# Reviewing a nanobody against the swnK carrier domain

An aspartate sits in a loop just ahead of an arginine-bearing helix, placing opposite charges side by side. This site belongs to our target, the carrier domain of the PKS-NRPS hybrid synthetase swnK from Metarhizium robertsii.

Target sequence: QPTSELEQRIQAIWSDILGHDRFGIEDNFFRIGGDSVRIIRMQAALEKQLHRPVPTPKLFEHYTIKALAAYLAGTG

Starting nanobody (VHH): QVQLVETGGGLVQPGGSLRLSCTASGFDQEMLRWYWVRQAPGKGLEWLSEIETPLVHDSYADSVKGRFTISRDNAKNTLYLQMNSLQPDDTAVYFCAKIRALAPKSGRIQAYWGQGTQVTVSS

All structures and outcomes here come from computation, not measurement. Numbering runs sequentially along each chain rather than by an antibody scheme. Each round mutates the best design so far, the incumbent.

## Round 1: R33Y/A97S

R33Y/A97S ranks far worse than the start. In CDR1, Arg33 forms a salt bridge with target Asp35 and a hydrogen bond to the Gly33 backbone, while CDR3's Ala97 only grazes target Val37. The variant cannot be placed reliably, so blaming the lost arginine is an inference.

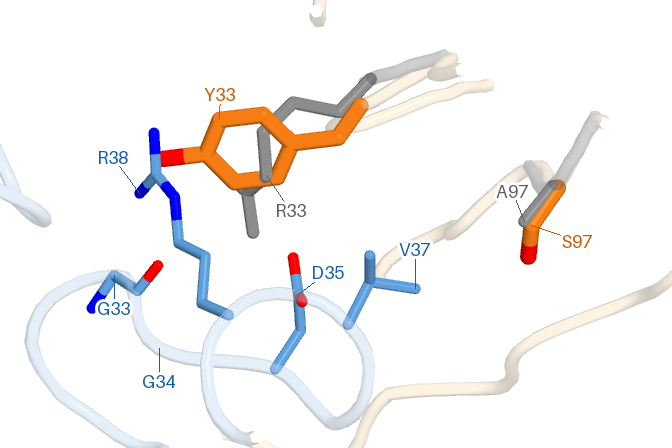
R33Y/A97S laid onto the earlier pose, with old side chains gray, new ones orange, and target Gly33, Asp35, Val37 and Arg38 blue. Each close-up shows one of several predicted models, with close polar atoms joined by dashes; the description keeps to bonds found in a majority of the models.

## Round 2: Y35W/A111Q

The calculation strongly disfavors Y35W/A111Q. CDR1's Tyr35 hydrogen-bonds to target Asp35 and lies against it, Val37 and Arg38; CDR3's Ala111 skims target Ser36 and Val37. Both replacements are larger and may crowd this patch, though no dependable pose shows it.

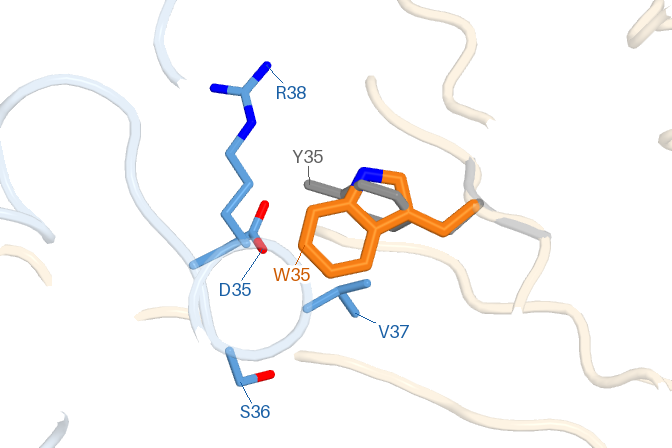
Y35W on the earlier pose, beside target Asp35, Ser36, Val37 and Arg38.

## Round 3: S106Q/I109S

S106Q/I109S is predicted to bind better and becomes the incumbent. CDR3 position 106 makes no lasting contact before or after. Nearby Ile109 rests on target Asp35, whereas serine only brushes Gly34 and Asp35. A small polar group may suit that carboxylate's surroundings, but neither mutation is tested alone.

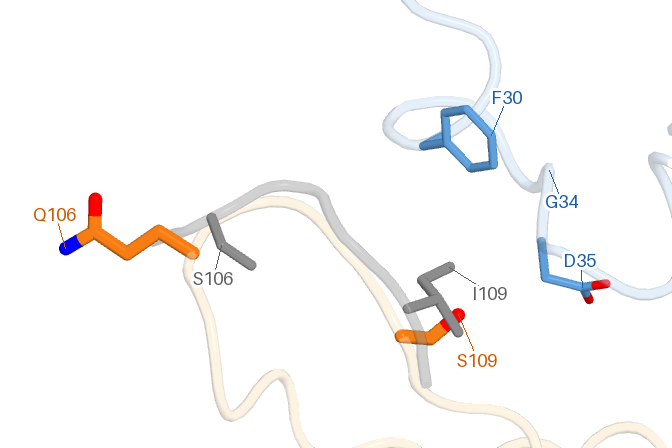
S106Q/I109S with target Phe30, Gly34 and Asp35.

## Round 4: E52Y/A111S

With E52Y/A111S, the design ranks far worse. CDR2's Glu52 forms a salt bridge with target Arg38, and the neutral tyrosine finds no stable partner. Binder position 111 stays marginal, near target Ser36, so the lost charge pair is the likelier cause.

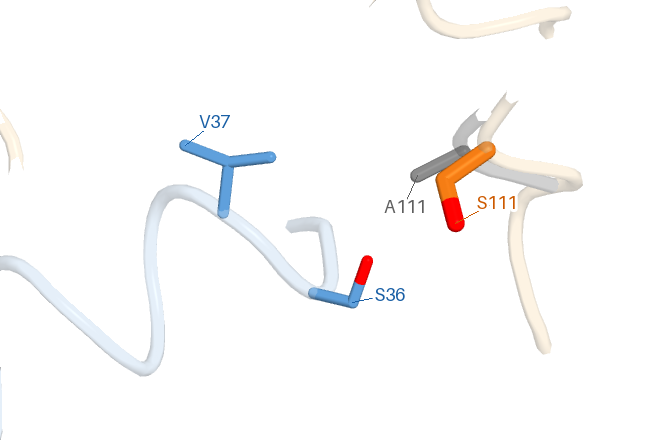
A111S beside target Ser36 and Val37.

## Round 5: I99A/P104F

I99A/P104F ranks about level with the incumbent and is not kept. In CDR3, Ala99 still meets target Asp35, now joined by binder Ser109. Phe104 settles against target Arg31 and Ile32, where proline had no persistent contact. The added packing brings no net gain.

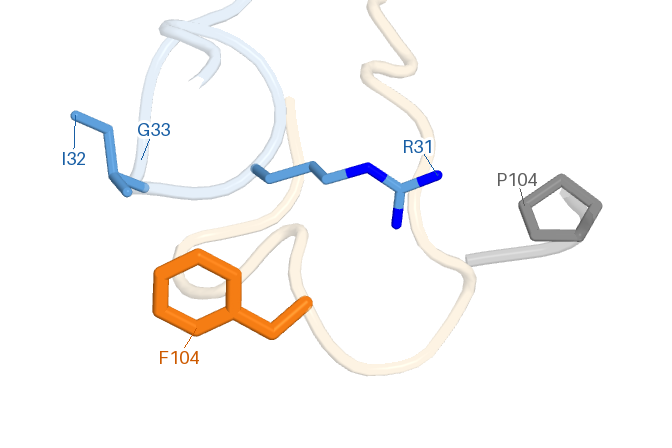
P104F near target Arg31, Ile32 and Gly33, with the old binder laid onto the new pose.

## Round 6: R33K/Y35M

R33K/Y35M is predicted to bind far worse, and its placement is uncertain. Lysine keeps the charge facing target Asp35 but lacks arginine's spread of hydrogen-bond donors. Methionine has neither tyrosine's ring nor its hydroxyl. Keeping the positive charge is not enough to sustain this CDR1 pair.

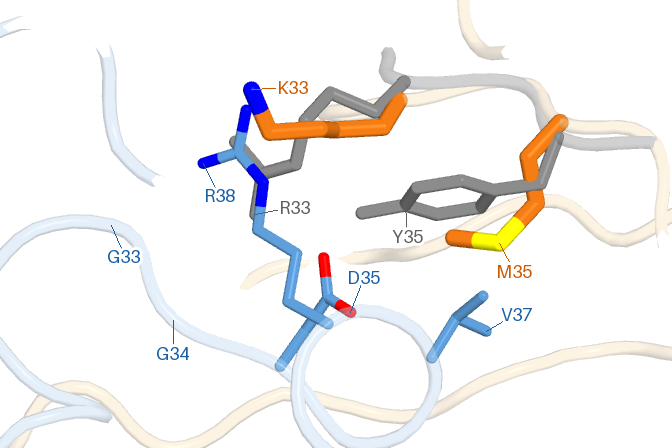
R33K/Y35M on the earlier pose, with target Gly33, Asp35, Val37 and Arg38.

## Round 7: R33A/S109P

R33A/S109P is heavily disfavored, with no trustworthy pose. Alanine cannot reproduce binder Arg33's bonds to target Gly33 and Asp35. Binder Ser109 has little contact to lose, but proline could distort CDR3, so both mutations may contribute.

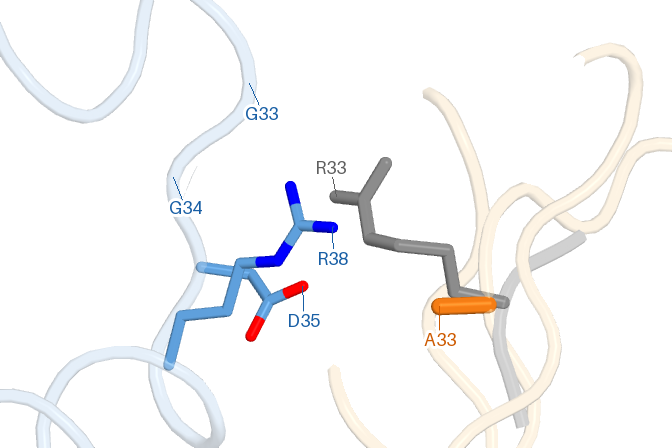
R33A on the earlier pose, facing target Gly33, Asp35 and Arg38.

## Round 8: Y35N/E52W

The ranking falls sharply for Y35N/E52W. The binder gives up two partners of target Arg38: the Tyr35 ring and the Glu52 charge. Asparagine may also be too short to reach target Asp35, although the modelled complex is too uncertain to tell.

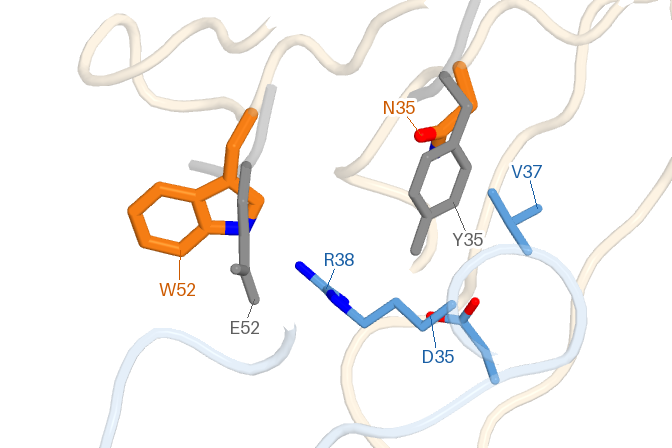
Y35N/E52W with target Asp35, Val37 and Arg38.

## Round 9: G107Q/A111V

The calculation favors G107Q/A111V, and both mutations carry forward. Val111 packs against target Asp35, where alanine only skimmed neighboring residues; position 107 stays peripheral. Elsewhere in CDR3, Leu102 and the Gln106 backbone engage target Arg31, while framework Trp113 loses target Ile40. Valine's fuller fit plausibly helps, as may the loop's new contacts.

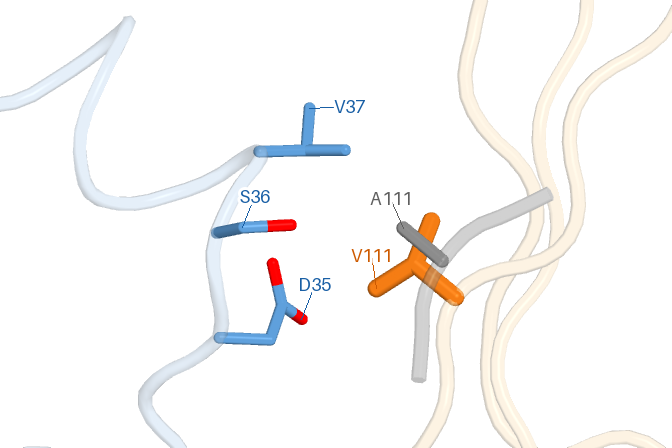
A111V beside target Asp35, Ser36 and Val37.

## Round 10: P104F/V111N

P104F/V111N ranks worse. Binder Asn111 hydrogen-bonds to target Asp35 and Ser36, binder Ser109 and Trp113 gain contacts, and Phe104 hardly reaches the surface. However, Leu102 and Gln106 release target Arg31, and CDR3's Arg108 leaves target Phe30. The new bonds may not repay those losses and the cost of shedding water.

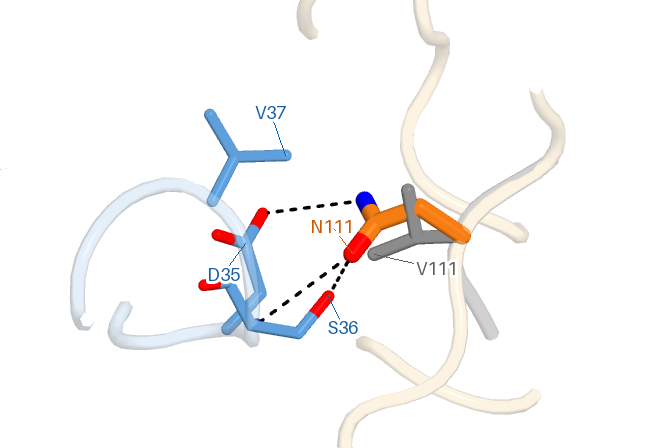
V111N beside target Asp35, Ser36 and Val37.

## Round 11: R108T/V111A

Predicted binding is far worse for R108T/V111A. Binder Arg108 lies on target Phe30 and hydrogen-bonds to the Phe60 backbone; the shorter threonine holds neither. Ala111 also surrenders valine's packing on target Asp35. CDR3 thus loses two footholds, whose shares cannot be separated.

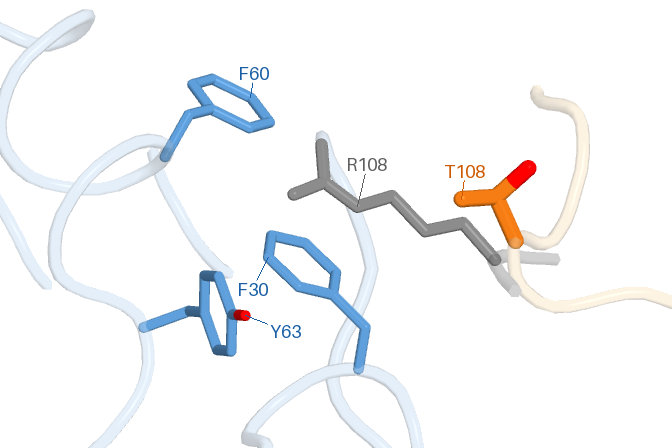
R108T with target Phe30, Phe60 and Tyr63.

## Round 12: Y35H/A97M

Y35H/A97M ranks far below the incumbent. Histidine is aromatic and polar but may not reach target Asp35 as tyrosine does. Methionine adds bulk where binder Ala97 just meets target Val37. Without a reliable pose, both explanations remain tentative.

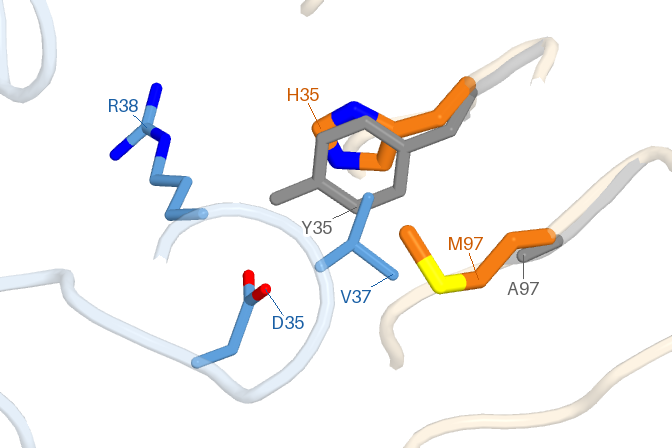
Y35H/A97M on the earlier pose, near target Asp35, Val37 and Arg38.

## Round 13: R33L/L102V

R33L/L102V is strongly disfavored by the calculation. Leucine at binder position 33 offers no charge or side-chain donor for target Asp35 and Gly33, and Val102 shortens a side chain that leaned on target Arg31. No convincing pose emerges, as with the earlier Arg33 replacements.

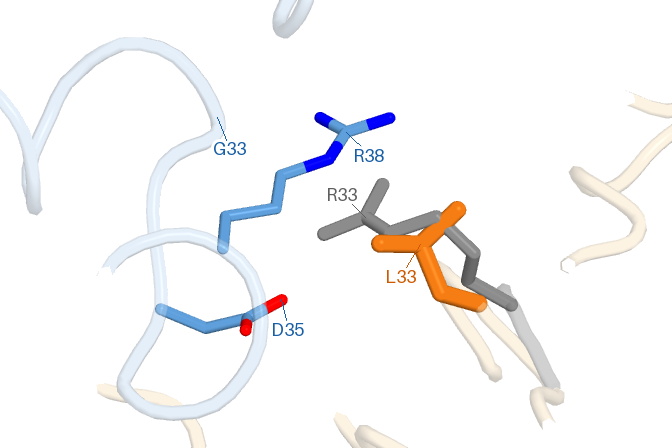
R33L on the earlier pose, facing target Gly33, Asp35 and Arg38.

## Round 14: I99A/Q107G

I99A/Q107G ranks better and takes over as incumbent. Binder Ala99 eases away from target Asp35, and the restored Gly107 remains peripheral. Ala103 replaces Leu102 and Gln106 at target Arg31, while Val111 gains target Val37. CDR3 may be settling more comfortably, but I99A brought no gain alongside P104F, so it cannot take sole credit.

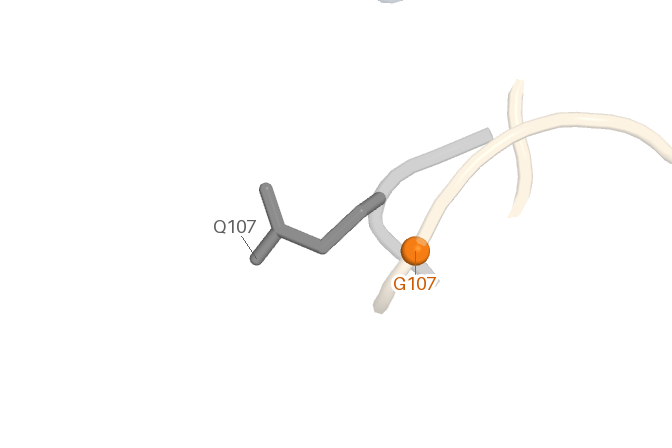
Q107G, with no target residue near enough to draw.

## Round 15: Y35F/S109L

Y35F/S109L is predicted to bind much worse and cannot be positioned with confidence. Phenylalanine removes only the hydroxyl that bonds to target Asp35, while Leu109 returns hydrophobic bulk near the same carboxylate. Either could leave that charge poorly accommodated.

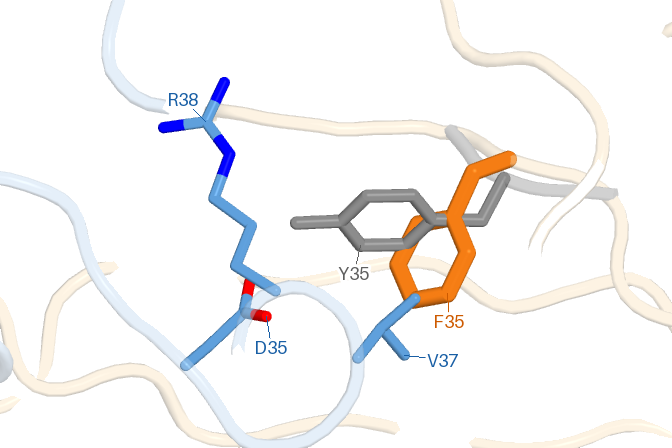
Y35F on the earlier pose, beside target Asp35, Val37 and Arg38.

## Round 16: R33Y/S59E

The calculation places R33Y/S59E far behind the incumbent. CDR2's Ser59 lightly touches target Arg41, so glutamate could in principle pair there. Any such benefit seems outweighed by losing binder Arg33's bonds to target Gly33 and Asp35, though the pose is unresolved.

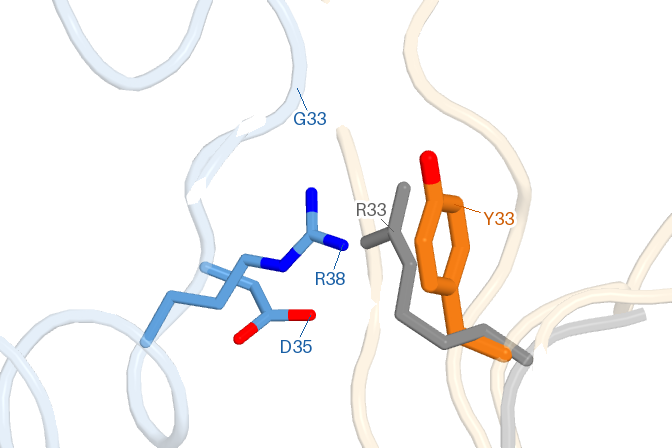
R33Y on the earlier pose, with target Gly33, Asp35 and Arg38.

## The best design and what the target wants

The round 14 design is the overall best. It carries I99A/S106Q/I109S/A111V and ranks far better than the start, with a confidently predicted interface.

Final sequence: QVQLVETGGGLVQPGGSLRLSCTASGFDQEMLRWYWVRQAPGKGLEWLSEIETPLVHDSYADSVKGRFTISRDNAKNTLYLQMNSLQPDDTAVYFCAKARALAPKQGRSQVYWGQGTQVTVSS

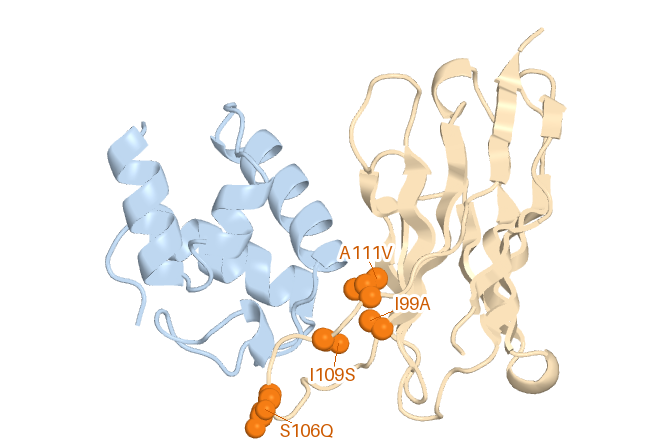
The final complex, with the target pale blue, the binder pale orange and side chains that differ from the start as orange spheres.

The predictions favor a binder built around target Asp35 and Arg38, with arginine at binder position 33 and tyrosine at 35. Every variant replacing either ranks far worse, although each carries a second mutation. Acidic binder residues answer the target's basic helix: Glu52 pairs with Arg38, Glu50 with Arg38 and Arg41, and Asp62 with Lys48. Framework Leu45, Trp47 and Trp113 cover target Ile40, Arg41 and Val37, respectively. Among these acidic and framework positions, only 52 is varied.

In CDR3, the favored combination has Arg108 on target Phe30, a compact hydrophobic Val111 against target Asp35 and Val37, and small residues at 99 and 109. Ala103 and the Pro104 backbone meet target Arg31. The calculations argue against replacing the CDR1 pair, trading Glu52 for an aromatic, shortening Arg108 or putting hydrophobic bulk at 109. Extra contacts alone do not ensure better predicted binding.